Scientist: The chemical problem here is a mostly helical surface, rich in leucine and alanine but broken up by charges of both signs. A binder has to cover the greasy part without leaving those charges badly matched. The target is thymidylate kinase from Gloeobacter violaceus, and the binder is a 68-residue minibinder.
Target sequence: MFITFEGGEGCGKTTQLTLLGDWLEKRCHRVVRTREPGGTALGRSLRGLLLDARSEITPTAELLLYATDRAEHLARVVRPALASGAAVLCDRFSDSTVAYQGYGRGLDLGLIERLNAIATGGLLPDLTFWLKLDPQAGLVRRLASNGNTPDRIEAETLAFHQRVHMGFAALANRYPGRIRPVDAGLSVEATAEQIRSAVDVFLNENQSKLEK
Starting binder: QSENEEVVESLERIMEKIEEAIEKVKKDDDMDDDDKKEEIKLFKRALKFVKRLYKIFKKAVDEEEKDQ

Predicted complex (target, then binder):
Amino acid sequence: MFITFEGGEGCGKTTQLTLLGDWLEKRCHRVVRTREPGGTALGRSLRGLLLDARSEITPTAELLLYATDRAEHLARVVRPALASGAAVLCDRFSDSTVAYQGYGRGLDLGLIERLNAIATGGLLPDLTFWLKLDPQAGLVRRLASNGNTPDRIEAETLAFHQRVHMGFAALANRYPGRIRPVDAGLSVEATAEQIRSAVDVFLNENQSKLEK
Amino acid sequence: QSENEEVVESLERIMEKIEEAIEKVKKDDDMDDDDKKEEIKLFKRALKFVKRLYKIFKKAVDEEEKDQ
């Protein structure tokens, strides 16, 4: 079972991933918790190359480096964990590239689709939770928590983050079976209950198919 | 300039940056040899994937040129 968490800045992906992971472990699931970018040592090393992105690395080069990180992450973390029977919970995945590099930066969606297919070998999540939150509210929450030092993505305009939000909305409309919007403006527990309910349904449906 | 040509140019620059990063690691007097070896190994894996992308997109560029 491969589950991803998506959304703009400050929407609570880490919190909800932790809560779902804890809930699954209490139900005797083995859980691997990971993230992109930086889910591997390579991801950390690639940050040194990306630090000059403001002056030297084009959006296309940035996209290609993220594809490289994703390919490594699947090979070293995600695929081995799934093969061992673990549930994998991942903070950001291929949908983030569509939203940020596609809708946010204006890169070609067809190119992004090709690169995601190459990097993942066609692996898709079983479920993706879009933690839906107003972009301005998310940026305020994020900046308050990190002491007002924005990272490269947080330094982008509000208009950029609004395009990212529209990108996630477009993805949720195109893939309603996989991508589930959840209201991240509610309490942490109310959001977690939406997520747990959807995962419980998914698990019961797969048990019914196994009984055939 | 085609989308494929733009990708090829970007991949060429990325390969150069990764090779520069490898040389910087080799010259870093503050890293011990085991850390250097591991870091270089990571960059070489990144380079391998970037070279695979280069081959794919370079082939697409060459096909476009033949169709002209």

Colleague: One caution first: the structures and the binding outcomes we discuss are all computed, and none has been measured in a laboratory. In the starting model, two binder helices lie on the target. Helix 1 runs along Thr60, Ala61, Leu64 and Leu111, while helix 2 covers Ala41 to Leu49 and reaches Glu72, Ile118 and Leu115.

Scientist: Step one is Leu42Ile + Ile56Asn, both on binder helix 2. Leu42 sits against target Ala41 and Leu42, and Ile56 only grazes Ile118. Is the pair harmful or helpful?

Colleague: Harmful, apparently: predicted binding is plainly worse, so the parent stays. The model gives neither new residue a dependable placement. Asn56 puts a polar group near a nonpolar isoleucine, which may contribute, but the two edits can't be separated.

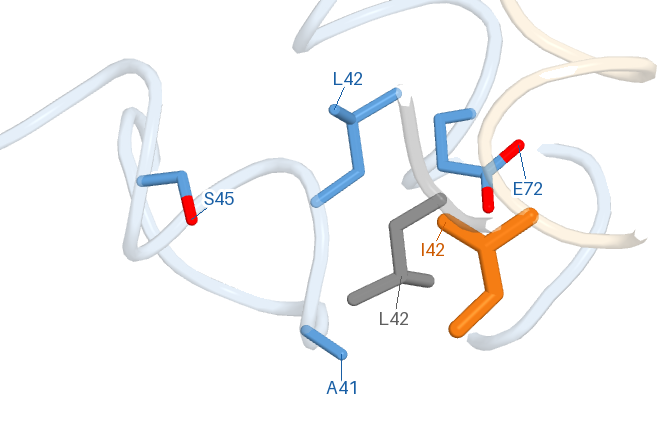
Leu42Ile, with the old side chain in gray, the new one in orange and target residues Ala41, Leu42, Ser45 and Glu72 in blue. Here and below, any dashes link polar atoms that lie close in one sampled model; the text follows the consensus of the predictions, so the two can differ.

Scientist: Next, Lys26Arg + Arg45Tyr. Lys26, on helix 1, has no steady target contact. Arg45, on helix 2, forms a salt bridge with target Glu72, though it also lies near the like-charged Arg76. Does this pair damage binding to the target?

Colleague: It does; predicted binding suffers badly, and the parent is kept. No reliable contacts emerge for either new residue. Tyrosine has no positive charge to offer Glu72, a likely reason for the drop.

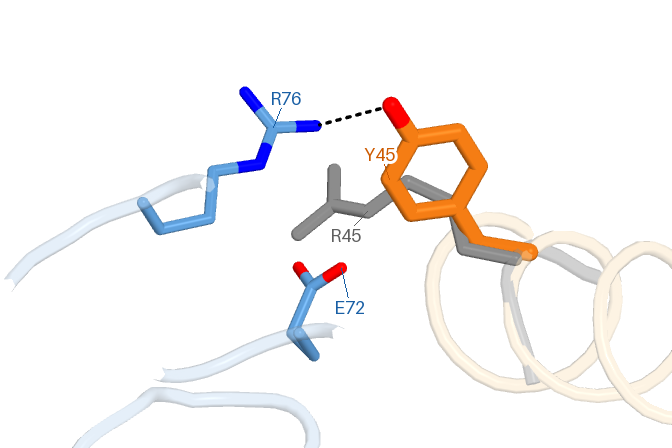
Arg45Tyr beside target residues Glu72 and Arg76.

Scientist: Then Glu3Tyr + Arg45Thr. Glu3, near the start of helix 1, rests against target Asp108 despite their matching negative charges. Arg45 has the same Glu72 salt bridge as before. How does the pair change binding?

Colleague: It erodes it, by a wide margin in the predictions, and the parent is unchanged. The pose is too uncertain to show what Tyr3 or Thr45 touches. Tyr3 removes a charge clash, yet threonine also gives up the salt bridge, which may outweigh that.

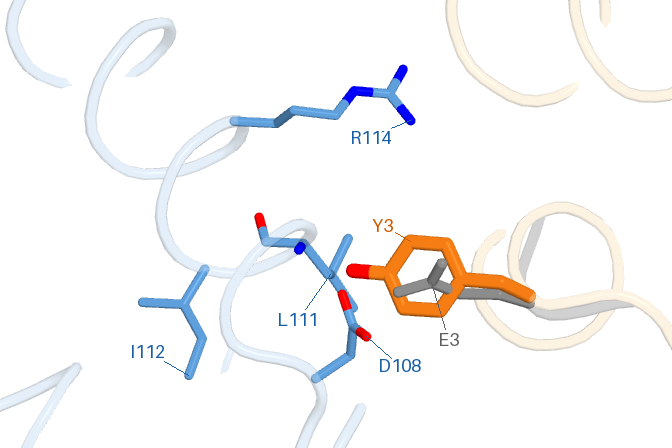
Glu3Tyr, laid onto the earlier design's pose, with target residues Asp108, Leu111, Ile112 and Arg114.

Scientist: How is binding affected by Lys17His + Arg45Tyr? Lys17, on helix 1, makes only slight contact with target Leu49 and Glu56, and Arg45 still pairs with Glu72.

Colleague: Negatively, and strongly so, by prediction; the parent holds. Neither His17 nor Tyr45 gets a trustworthy position. Losing the charge opposite Glu72 again fits, though His17 may play a part.

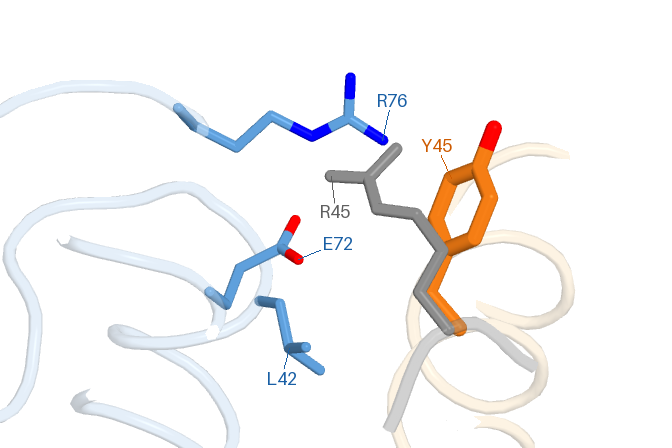
Arg45Tyr beside target residues Leu42, Glu72 and Arg76.

Scientist: Now Asn4Glu + Phe43Thr. Asn4, on helix 1, lightly meets target Arg114. Phe43, on helix 2, lies against Ser45 and Leu49. Does this variant bind more or less avidly than the parent?

Colleague: Less avidly, the model expects, by a plain margin, so the parent remains. The new contacts can't be read with confidence. Threonine is much smaller than phenylalanine and probably covers Leu49 poorly; Glu4 can't be judged separately.

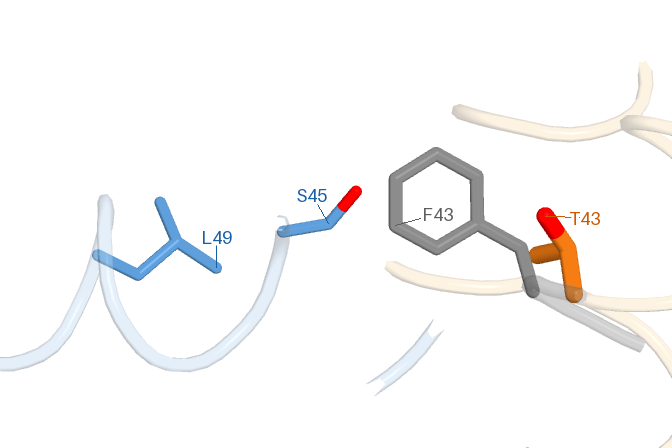
Phe43Thr beside target residues Ser45 and Leu49.

Scientist: I'm tempted to drop Leu42Tyr + Arg45Phe from the panel. On helix 2, Leu42 covers target Ala41 and Leu42, and Arg45 pairs with Glu72. Would I miss a better binder?

Colleague: No, drop it; predicted binding declines sharply, and the parent stands. The model can't place Tyr42 or Phe45 securely. Phenylalanine brings bulk but no charge for Glu72, and tyrosine may be too large where leucine fits. The pair doesn't say which matters more.

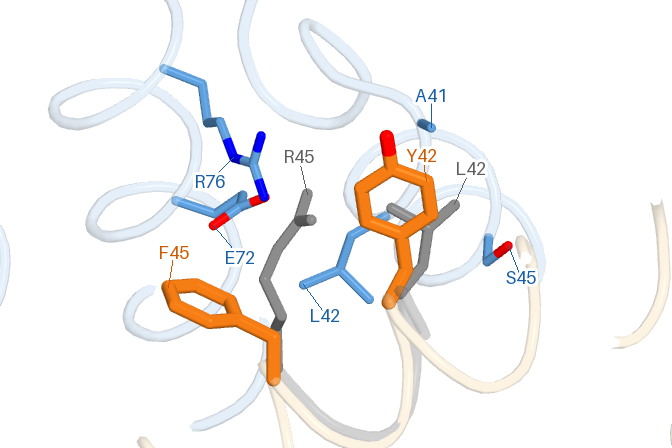
Leu42Tyr and Arg45Phe beside target residues Ala41, Leu42, Ser45, Glu72 and Arg76.

Scientist: Glu39Asp + Arg45Lys looks gentler, since both edits keep their charge. On helix 2, Glu39 hydrogen-bonds to target Ser45, and Arg45 bridges to Glu72. Harmful or helpful?

Colleague: Harmful, apparently, and the predicted loss is large; the parent is retained. Contacts for Asp39 and Lys45 remain unresolved. Both side chains are shorter than the originals, so reach may matter as well as charge, but the share of each is unknown.

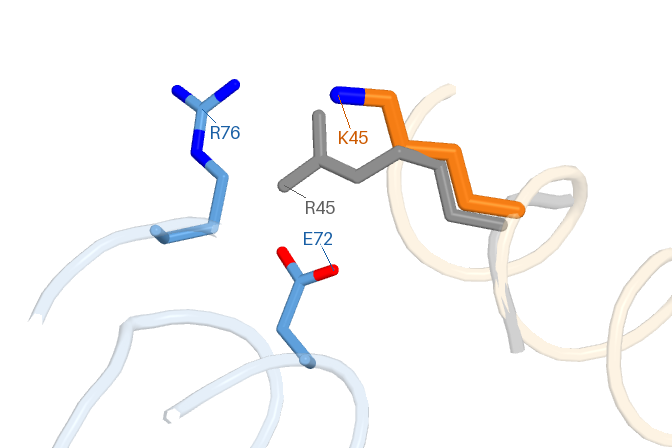
Arg45Lys, laid onto the earlier design's pose, with target residues Glu72 and Arg76.

Scientist: Take Glu3Phe + Phe57Leu. Glu3 sits by target Asp108, and Phe57, late in helix 2, lies against Leu111, Arg114 and Leu115. Does the pair damage binding?

Colleague: It does; binding is predicted to suffer heavily, and the parent carries on. No firm contacts can be assigned to either replacement. Leucine is smaller than phenylalanine and not aromatic, so it may cover those three residues less well, but Phe3 could equally be at fault.

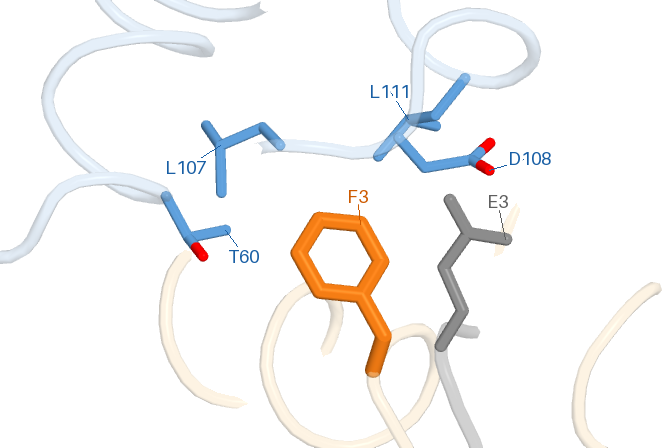
Glu3Phe beside target residues Thr60, Leu107, Asp108 and Leu111.

Scientist: Phe43Thr comes back, this time alone. Phe43 still touches target Ser45 and Leu49. What does the edit do to binding?

Colleague: It erodes it severely, according to the model, so the parent is not replaced. Thr43 has no settled placement. With no second edit to blame, the loss of a large aromatic side chain is the likely cause. Why the earlier pair with Glu4 ranks less poorly isn't explained by the contacts.

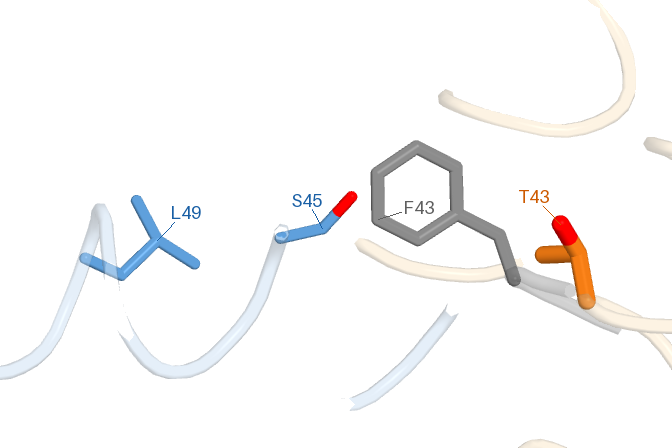
Phe43Thr as a single edit, beside target residues Ser45 and Leu49.

Scientist: How is binding affected by Leu11Lys? Leu11 is on helix 1, against target Leu64.

Colleague: Negatively, with a plain predicted loss; the parent is kept. The contacts of Lys11 can't be trusted. A charged side chain facing a leucine is a poor match, which probably explains it.

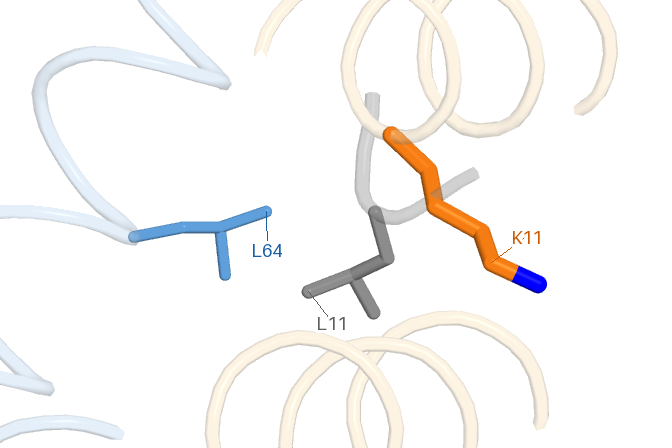
Leu11Lys beside target residue Leu64.

Scientist: Arg45Glu, alone, reverses the charge that faces target Glu72. It also puts a negative group near Arg76. More or less avid than the parent?

Colleague: Far less avid, by prediction, and the parent stays in place. Glu45 isn't positioned with confidence. Repulsion from Glu72 likely costs more than any attraction to Arg76 returns.

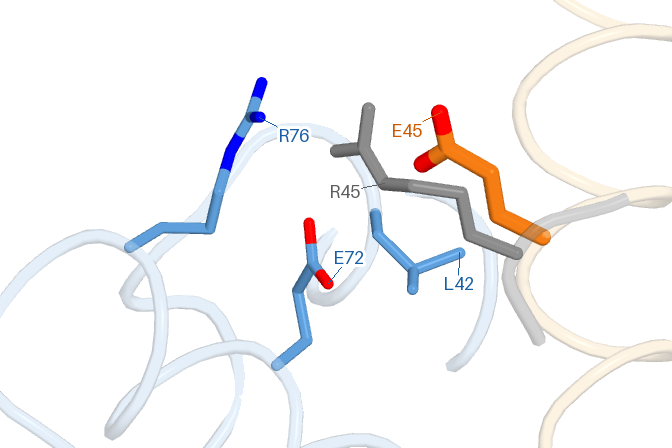
Arg45Glu beside target residues Leu42, Glu72 and Arg76.

Scientist: I'm tempted to drop Leu11Ala as well. It shrinks the side chain that rests on target Leu64. Would that mean missing a better binder?

Colleague: Yes, keep it; it is predicted to bind far better, and it becomes the parent. Ala11 itself hardly meets Leu64. The gains are nearby: Glu6 now also rests against Thr60, Ser10 hydrogen-bonds to Thr58, and Leu53 reaches Leu64. Perhaps the smaller side chain lets its neighbors settle closer.

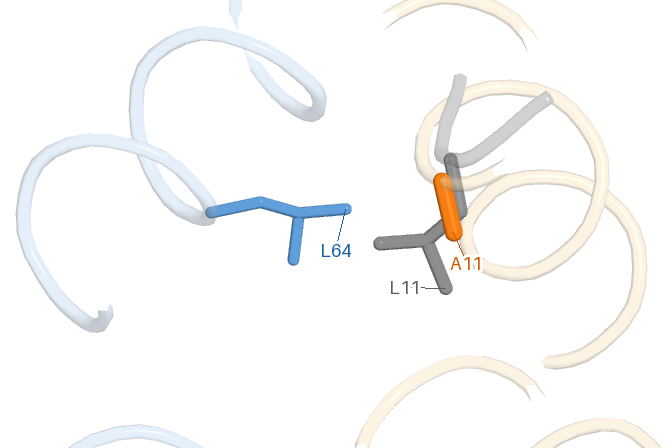
Leu11Ala beside target residue Leu64.

Scientist: On that new parent, consider Ala21Ile + Phe43Trp. Ala21, on helix 1, has no steady target contact, and Phe43 now lies against Ser45 only. Harmful or helpful?

Colleague: Helpful, apparently, with a large predicted gain, so this pair is carried forward. Trp43 spans Leu42, Ser45, Leu46 and Leu49, although Glu39 loses its hydrogen bond to Ser45. The broader aromatic surface probably suits this leucine-rich patch. Ile21 still has no steady contact, but its contribution isn't isolated.

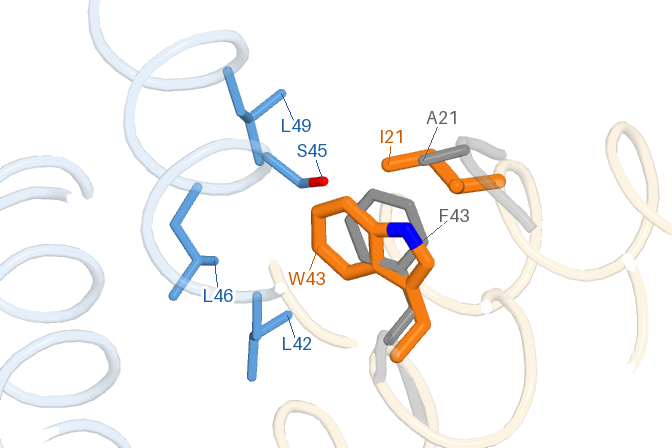
Phe43Trp, shown with Ala21Ile, beside target residues Leu42, Ser45, Leu46 and Leu49.

Scientist: Ser10Thr + Lys17Phe, both on helix 1, comes next. Ser10 touches target Thr60 and Ala61, and Lys17 lies along Leu49. Does the pair damage binding?

Colleague: It doesn't; predicted binding improves plainly, and the parent now includes both edits. Thr10 keeps its two contacts and adds Leu64, while Phe17 stays on Leu49. Threonine's extra methyl group and a nonpolar ring in place of a charge both fit greasy neighbors, but the credit can't be divided.

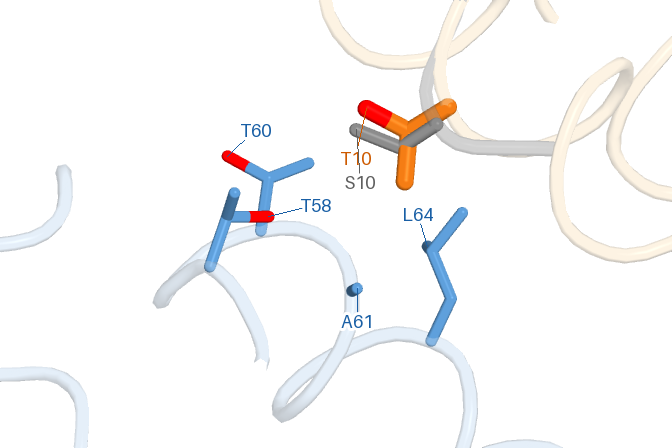
Ser10Thr beside target residues Thr58, Thr60, Ala61 and Leu64.

Scientist: What about Glu3Ile + Ile14Leu? Glu3 remains close to the like-charged Asp108, and Ile14, on helix 1, sits among Ala61, Leu64 and Leu65. How does binding change?

Colleague: It stays about as it is in the predictions, so the parent is not updated. Ile3 keeps Asp108 and adds Leu111, while Leu14 touches the same three residues as before. Leucine and isoleucine are similar in size and greasiness, which may be why position 14 shows so little change in contact.

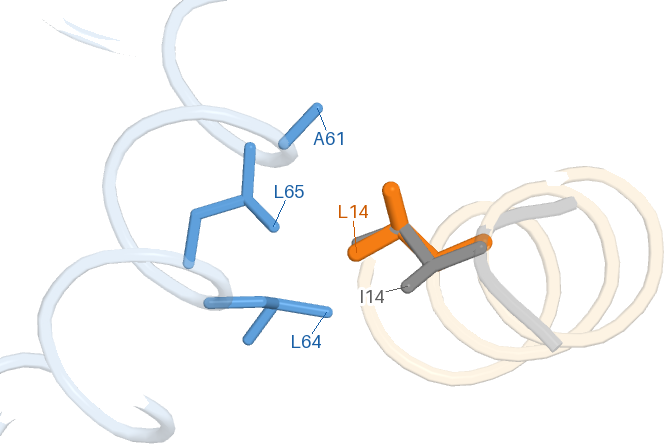
Ile14Leu beside target residues Ala61, Leu64 and Leu65.

Scientist: And Glu3Ile + Ala60Leu? Ala60, near the end of helix 2, just reaches target Arg114. How is binding affected?

Colleague: It isn't, really; the model ranks the two about equal, and the parent remains. Ile3 again gains Leu111, and Leu60 rests more fully on Arg114. However, Asn4 loses its hydrogen bond to Arg114, which may offset those gains.

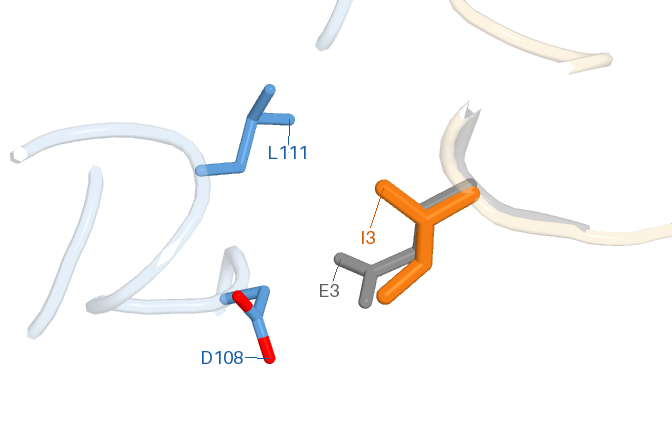
Glu3Ile beside target residues Asp108 and Leu111.

Scientist: So which design stands as the best overall?

Colleague: The parent from the Ser10Thr + Lys17Phe step, which also carries Leu11Ala, Ala21Ile and Phe43Trp. It is predicted to bind far better than the start.
Best design: QSENEEVVETAERIMEFIEEIIEKVKKDDDMDDDDKKEEIKLWKRALKFVKRLYKIFKKAVDEEEKDQ

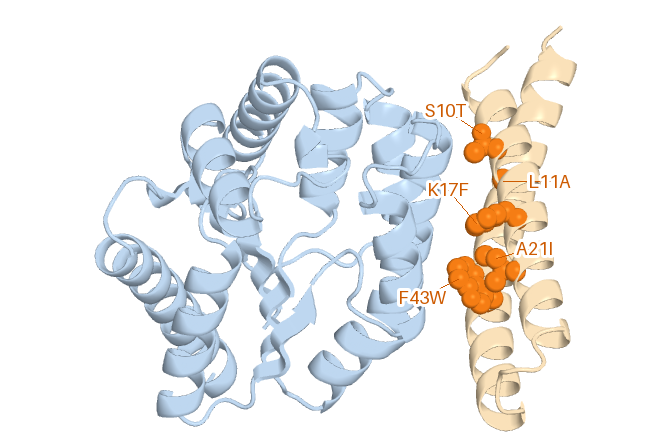
The whole final complex, with the target in pale blue, the binder in pale orange and the side chains that differ from the start as orange spheres.

Scientist: What does this target want from a binder, then?

Colleague: The predictions favor a large aromatic at position 43, over target Leu42, Ser45 and Leu46. Tryptophan appears in a winning pair, and threonine fails even alone. At position 45 they favor arginine, facing Glu72. Glutamate fails alone, and tyrosine, threonine, phenylalanine and lysine all sit in losing pairs, so even a conservative swap looks risky.

Scientist: And helix 1?

Colleague: Position 11 wants something small: alanine beats leucine, and lysine does worse. Threonine at 10 and phenylalanine at 17 look favorable by Leu64 and Leu49, but only as a pair. Position 14 suits a branched nonpolar residue, either isoleucine or leucine. Position 3 tolerates isoleucine without clear gain; tyrosine and phenylalanine there appear only in losing pairs.

Scientist: What else should be left alone or avoided?

Colleague: Keep leucine at 42 and phenylalanine at 57, with some doubt, since their replacements were never tried alone. Val7, Phe49 and Leu53 supply nonpolar contacts to the leucine- and alanine-rich surface, but they are untested. Above all, avoid a negative charge facing Glu72, a positive one against Leu64, and a small side chain at 43.